Researcher: A phenylalanine on a helix near the target's C-terminus stands out in this site, among lysines, arginines and polar side chains. The target is a type III toxin-antitoxin system toxin of the ToxN/AbiQ family, from Lachnospiraceae, and the binder is a 77-residue helical minibinder.

Target sequence: MENESPILYYVDKEYLKYLHKEDYRVSVKFNNRPFAGIVTLVGDRKYIIPLTSQTTEERKNAGKNKRSSLITTFVTETSGKEISNLLYNNMIPVNEQIITALEIDPETDTYESNEIRYLRKNWETIKKKAEKIFNQRYDIESHNFNFLKKTCCDFKKLEKALDQFEIRQEEK

Starting binder: MTRAEMAELDAILAFASQHLGMDHAQELLKHVFAGVDTSGHPEVARRQARIVASRSPEEAYRAVRELRRLLRRLLRQ

Predicted starting complex, target first:
Amino acid sequence: MENESPILYYVDKEYLKYLHKEDYRVSVKFNNRPFAGIVTLVGDRKYIIPLTSQTTEERKNAGKNKRSSLITTFVTETSGKEISNLLYNNMIPVNEQIITALEIDPETDTYESNEIRYLRKNWETIKKKAEKIFNQRYDIESHNFNFLKKTCCDFKKLEKALDQFEIRQEEK
Amino acid sequence: MTRAEMAELDAILAFASQHLGMDHAQELLKHVFAGVDTSGHPEVARRQARIVASRSPEEAYRAVRELRRLLRRLLRQ
């Protein structure tokens, strides 16, 4: 599982609504966007990382700063053009019943195939960054602690929420 | 507001406006703003309110840019 090539997933909307009640930082609208996965973090927890596209020139000009690059990675196509963002701050824990894999042919020239090619090429770096952000989120000694506490989901709280959600899934 | 709080708020505003959809950004920022004491800076509070009350992405991102400009001016003083 840790050695699997990354693919794209959609996440069940009811699960996102459930997590949003636990943590306002989880967006229900992520059900309309793919996530990159799977990353295995501490305690053998499976995480997926949402991808968002750039939408307007005003967003690009709204003020990039160095702190944003701590918790995002721009995904680029072969030309170097930025086509989407990985939002590590919004990564969430999942199980197999919650996610649906997208079948994408990496040999085609589609938006999603370009994302997958980038993910495959950079997956080791992405996994290390996800792990770093998870650890720094709870490291009170980190220079970035206050920034991460405000911008990143409470990953550990969401893990407990998943445990409760799994109980509900067993009843269905 | 301390200078550290201003710098942190500016960084969070940059992140939210660059990477989040409007509804998600507004909800994040509403909670962030609630933790900021603006009693010495009513102009900051007014700009925070504009962001939360915005009804379109263009309006919201413009309001974010204006608050960021104000914070950077205050930090230069």

Modeller: That residue is the target's Phe147. All the structures and effects here come from comparing computed models, and none is measured. Each step edits the best design so far and is judged against it.

Researcher: Start with E58R/R65I, in binder helix 4. The binder's Glu58 lies near the like charge of the target's own Glu58, and Arg65 rests on target Ala62.

Modeller: The modelled interaction is about unchanged, so the starting design stays. Arg58 turns the repulsion into a salt bridge, and Ile65 still meets Ala62. The contacts don't explain why better charge pairing brings no net gain.

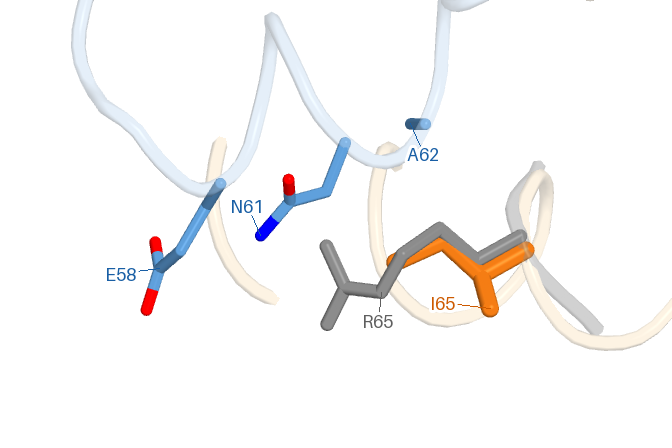
R65I beside target Glu58, Asn61 and Ala62, with the old side chain gray, the new one orange and the target's residues blue. Throughout, dashed lines are the polar contacts of just the one model drawn; the discussion ignores those that don't recur across predictions.

Researcher: What about A11Y/A14L/E27T? In helix 1, Ala11 sits against target Arg67 and Phe147, and Ala14 against Asn65. In helix 2, Glu27 hydrogen-bonds to target His20 and leans on Tyr24.

Modeller: The modelled interaction gets much weaker, with no reliable placement for the binder. Bulky replacements for the alanines may crowd the target, and threonine may fall short of His20.

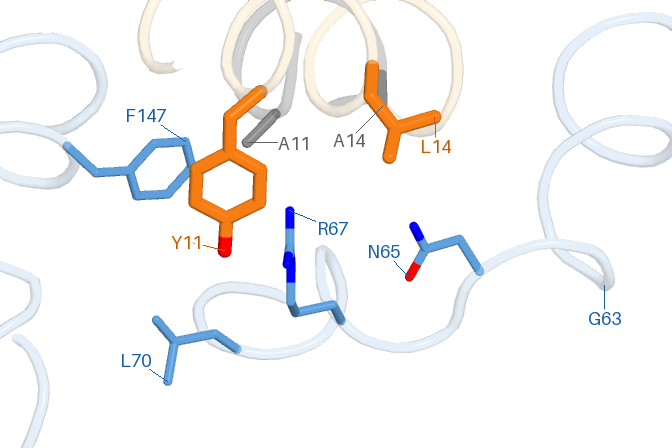
A11Y and A14L with target Asn65, Arg67 and Phe147.

Researcher: E27L/R65S changes the binder residues that meet target His20 and Tyr24, and Ala62, respectively.

Modeller: A far weaker modelled interaction results. Both new side chains only graze those partners, and binder Glu8 shifts its salt bridge from target Lys150 to Arg67. Leucine cannot hydrogen-bond to His20, a plausible cost, though Ser65 may contribute.

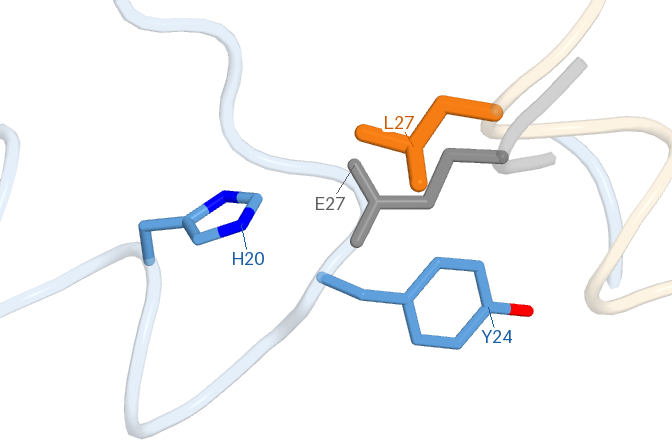
E27L with target His20 and Tyr24.

Researcher: And I12Q/H24T? Ile12 nestles against target Phe147, Lys150 and Thr151. His24 hydrogen-bonds to the backbone of target Arg25 and touches Ser27 and Phe30.

Modeller: Here the modelled interaction weakens sharply, and the binder's position becomes uncertain. Glutamine probably suits that hydrophobic contact poorly, while threonine lacks histidine's reach.

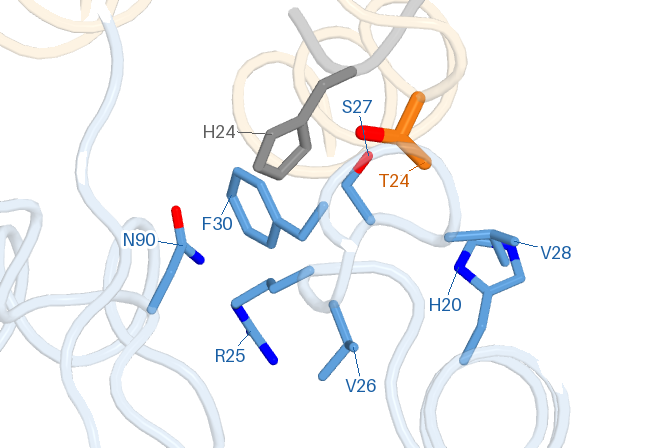
H24T laid onto the earlier design's pose, near target Arg25, Ser27 and Phe30.

Researcher: I12Y/L28D puts a ring at that same Phe147 contact and replaces Leu28, which only brushes target Tyr24, Arg25 and Lys150.

Modeller: It makes the modelled interaction much weaker, leaving no dependable arrangement to inspect. Tyrosine may be too large there, or losing leucine may disturb the binder's own helix packing.

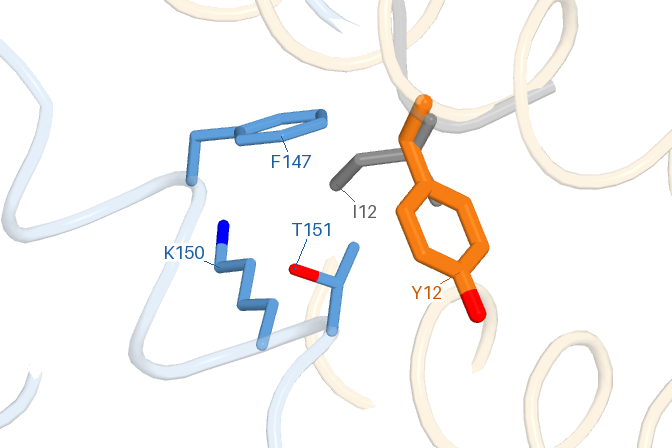
I12Y laid onto the earlier design's pose, by target Phe147, Lys150 and Thr151.

Researcher: How does A7E/A14G/R72Q fare? Ala14 touches target Asn65, while Ala7 and Arg72 have no lasting contact with the target.

Modeller: The modelled interaction gets stronger, and this becomes the best design so far. Gly14 just skims target Asn65 and Ser68, Glu7 and Gln72 stay clear, and binder Glu8 loses a hydrogen bond to the Phe147 backbone. Glycine might let the helix settle closer, or added negative charge might suit this basic site, but the contacts reveal no clear cause.

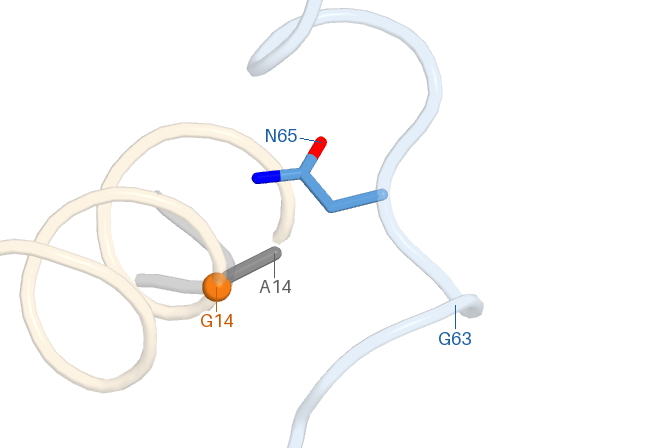
A14G with target Gly63 and Asn65.

Researcher: Take S17I/H31Y. Ser17 scarcely reaches target Glu58, and His31 lies against target Tyr24.

Modeller: That leaves the modelled interaction far weaker. Ile17 meets Ala62 and makes a backbone hydrogen bond to Arg59, while Tyr31 hydrogen-bonds to Arg25 and no longer rests on Tyr24. Binder Glu8 trades Lys150 for Arg67 and Phe147, and binder Phe15 loses Thr151. The larger side chains may gain their contacts by displacing helix 1.

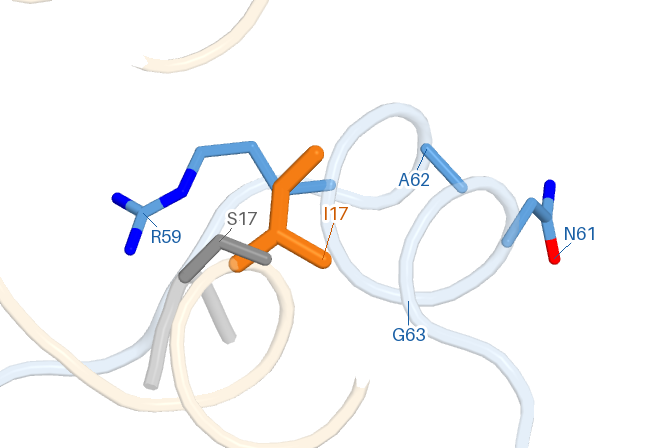
S17I with target Arg59, Asn61, Ala62 and Gly63.

Researcher: And Q18Y/L28A? In the current model, Gln18 hydrogen-bonds to target Ser68, makes a backbone hydrogen bond to Gln54 and touches Ala62. Leu28 rests on target Tyr24.

Modeller: The modelled interaction is much weaker, and no convincing complex emerges. A rigid ring may not fit glutamine's polar niche, and alanine removes most of leucine's hydrophobic surface.

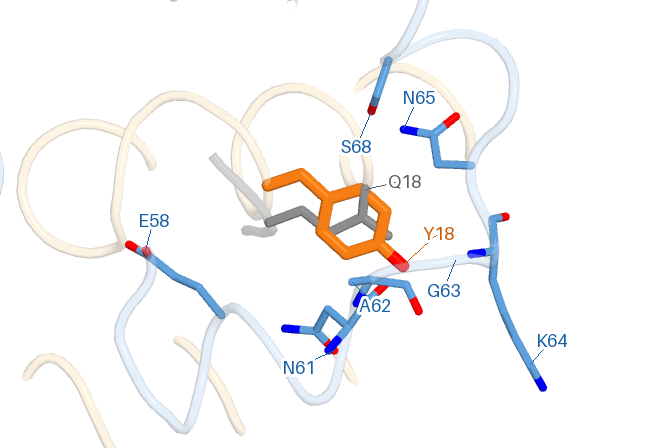
Q18Y laid onto the earlier design's pose, near target Ala62, Asn65 and Ser68.

Researcher: M22A/H24Y alters helix 2. Met22 has a backbone hydrogen bond to target Asn31, and His24 bonds to the Arg25 backbone while touching Arg25 and Ser27.

Modeller: The pair greatly weakens the modelled interaction. Ala22 loses touch, and Tyr24 of the binder lies along Arg25 but hydrogen-bonds to Asn90 instead. Binder Ile12 also loses Thr151, and Glu27 its bond to His20, suggesting that the disturbance spreads across both helices.

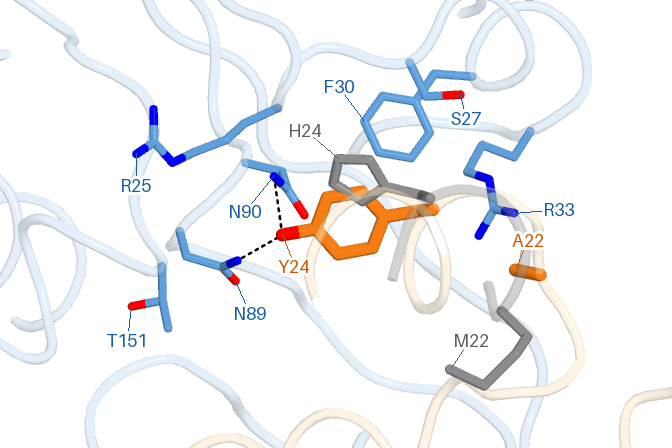
H24Y and M22A with target Arg25, Ser27, Phe30 and Asn90.

Researcher: What happens with A11T/F15L? Ala11 touches target Arg67 and Phe147, with a backbone hydrogen bond to Asn65. Phe15 fits among target Ser68, Ile71, Thr72, Asn89 and Thr151.

Modeller: The modelled interaction becomes much weaker, with the docking unresolved. Leucine may underfill the ring's pocket, and branched threonine may crowd the alanine's place.

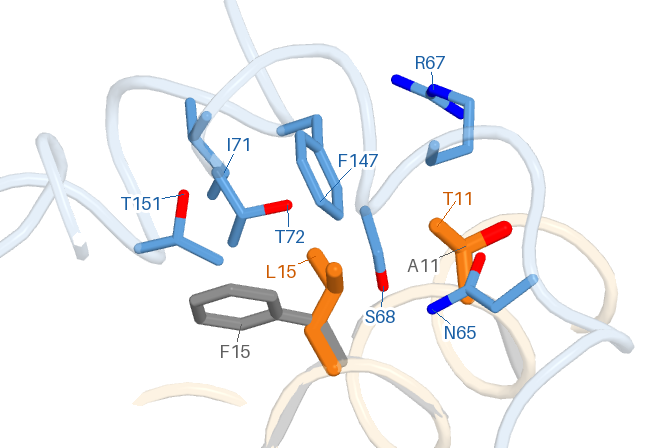
F15L and A11T laid onto the earlier design's pose, near target Arg67, Ile71, Phe147 and Thr151.

Researcher: A11Q/F15V/H24T changes those same positions, plus the histidine bonded to the target's Arg25 backbone.

Modeller: Again the modelled interaction is far weaker. Gln11 keeps alanine's contacts, but Val15 reaches only Ile71 and Phe147, and Thr24 merely grazes Ser27. Binder Asp23 gains contact with Lys29. An underfilled pocket and the lost hydrogen bond are the likely costs.

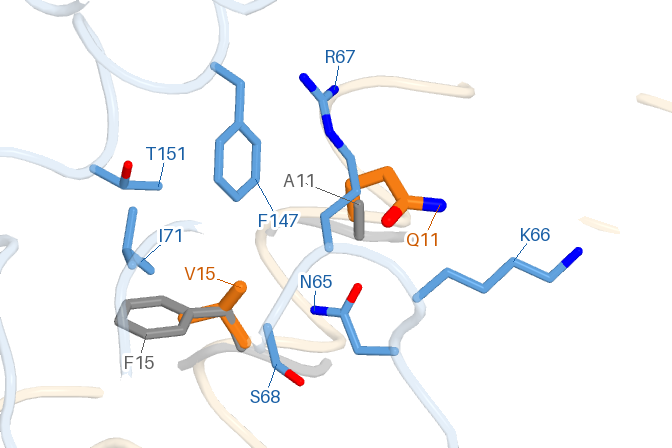
F15V and A11Q with target Asn65, Arg67, Ile71 and Phe147.

Researcher: Consider H19F/A60F. His19, at the end of helix 1, touches target Thr72 and Leu87. Ala60, in helix 4, is out of contact.

Modeller: This gives a stronger modelled interaction, and both edits carry forward. Phe19 spreads across Ser68, Thr72, Phe74, Asn85 and Leu87, with a backbone hydrogen bond to Arg59. A larger, nonpolar ring probably suits this partly hydrophobic strand surface. Phe60 stays off the target, though it could act through the binder's fold.

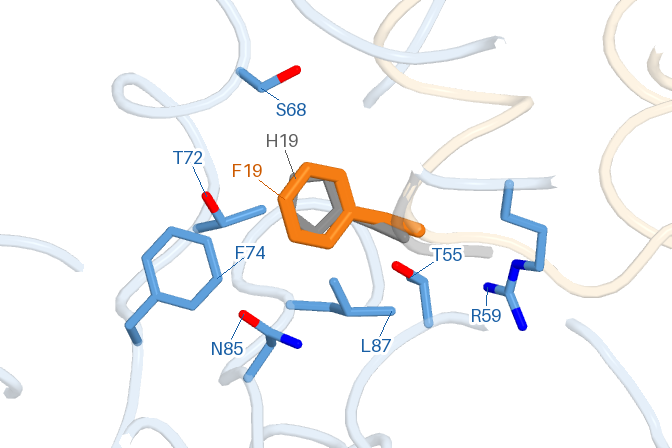
H19F with target Thr72, Phe74, Asn85 and Leu87.

Researcher: What about F15N/D23M/L28A? Phe15 occupies the pocket by target Ile71, Asp23 forms a salt bridge with target Lys29, and Leu28 lightly touches Tyr24, Arg25 and Lys150.

Modeller: The modelled interaction gets very much weaker, and the binder cannot be placed with confidence. Losing an aromatic anchor, a charge pair and a leucine together offers several possible causes.

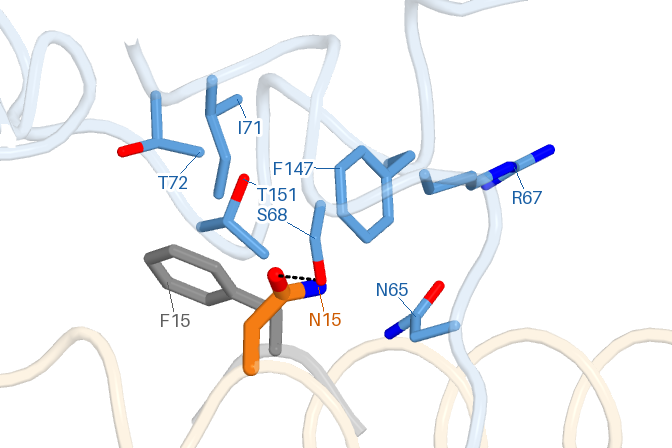
F15N with target Ser68, Ile71, Thr72 and Thr151.

Researcher: And E8L/R69E? Glu8 lies against target Asn146 and Lys150, forming a salt bridge with the lysine. Arg69 doesn't engage the target.

Modeller: The modelled interaction strengthens, making this the best design so far. Leu8 gives up the salt bridge and rests against Asn146 and Phe147. Covering that ring may be worth more than an exposed charge pair. Glu69 makes no lasting contact, but its charge could contribute.

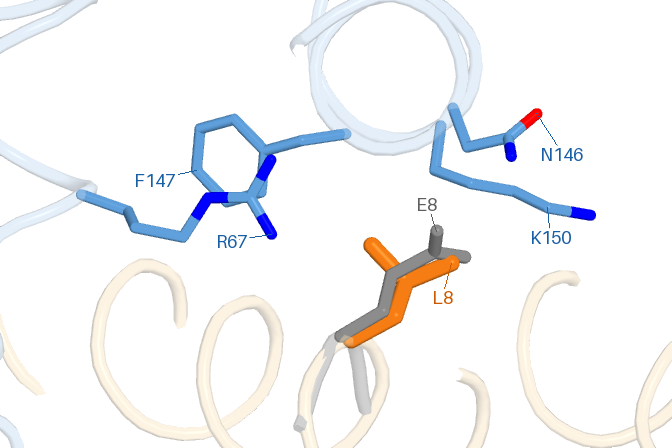
E8L with target Asn146, Phe147 and Lys150.

Researcher: How about Q18N/F19V/R68H? Gln18 now only skims target Arg59, Gly63, Asn65 and Phe74. Phe19 covers the patch around Phe74 and Leu87, and Arg68 has no stable partner on the target.

Modeller: The modelled interaction is weaker. Asn18 hydrogen-bonds to the Gly63 backbone and His68 brushes that glycine, but Val19 hardly reaches the strand surface. Losing the ring's coverage probably outweighs the new bond.

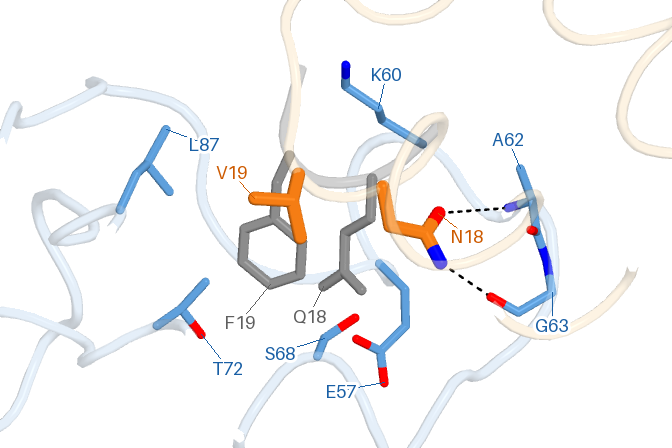
Q18N and F19V with target Gly63, Ser68, Thr72 and Leu87.

Researcher: And A11L/L28M? Ala11 still meets target Asn65, Arg67 and Phe147, and Leu28 remains at the fringe of Tyr24, Arg25 and Lys150.

Modeller: A much weaker modelled interaction follows. Leu11 keeps the same partners, and Met28 settles against Tyr24, so the contacts don't account for it. Crowding at position 11 or altered packing within the binder is possible.

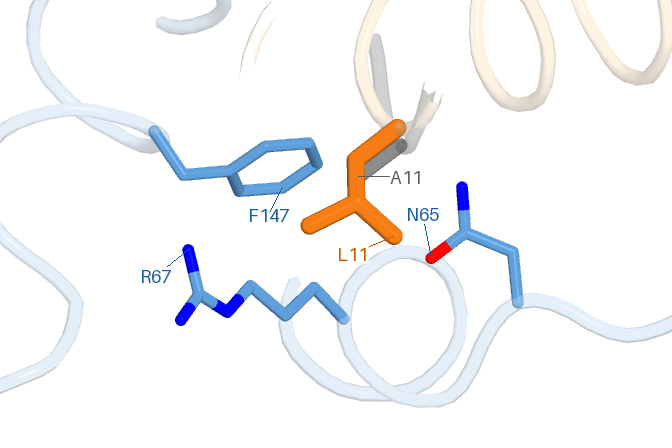
A11L with target Asn65, Arg67 and Phe147.

Researcher: Which design is best overall?

Modeller: The one combining A7E/A14G/R72Q, H19F/A60F and E8L/R69E. Its modelled interaction is far stronger than the starting design's, and its interface is predicted with confidence.

Final binder: MTRAEMELLDAILGFASQFLGMDHAQELLKHVFAGVDTSGHPEVARRQARIVASRSPEEFYRAVRELRELLQRLLRQ

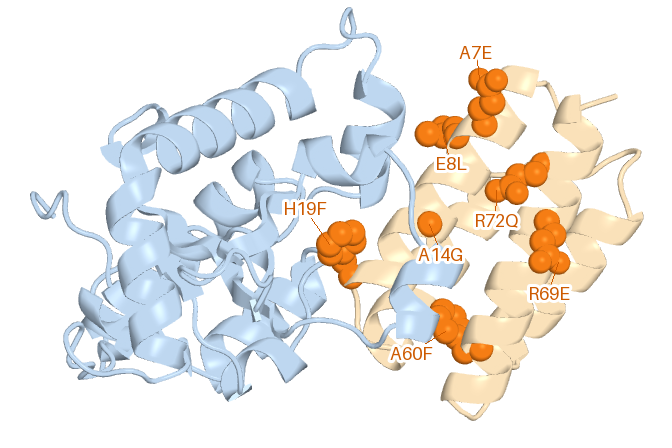
The whole final complex, with the target pale blue, the binder pale orange and side chains that differ from the start as orange spheres.

Researcher: So what does this target want from a binder?

Modeller: Every step combines edits, so individual roles are inferred. The predictions favor a hydrophobic face on helix 1: Leu8, a small Ala11 and Ile12 around target Phe147, Phe15 in the pocket by Ile71 and Thr151, and Phe19 over Phe74 and Leu87. Position 14 does best kept small.

On helix 2, they favor polar partners: Asp23 for target Lys29, His24 for the Arg25 backbone and Glu27 for His20. His31 rests on target Tyr24 and Val32 on Lys150, and Leu28 seems worth keeping despite its light contact.

The predictions argue against enlarging Ala11, shrinking either aromatic ring in helix 1, replacing Ile12, His24 or Glu27, and adding peripheral contacts that pull helix 1 out of place.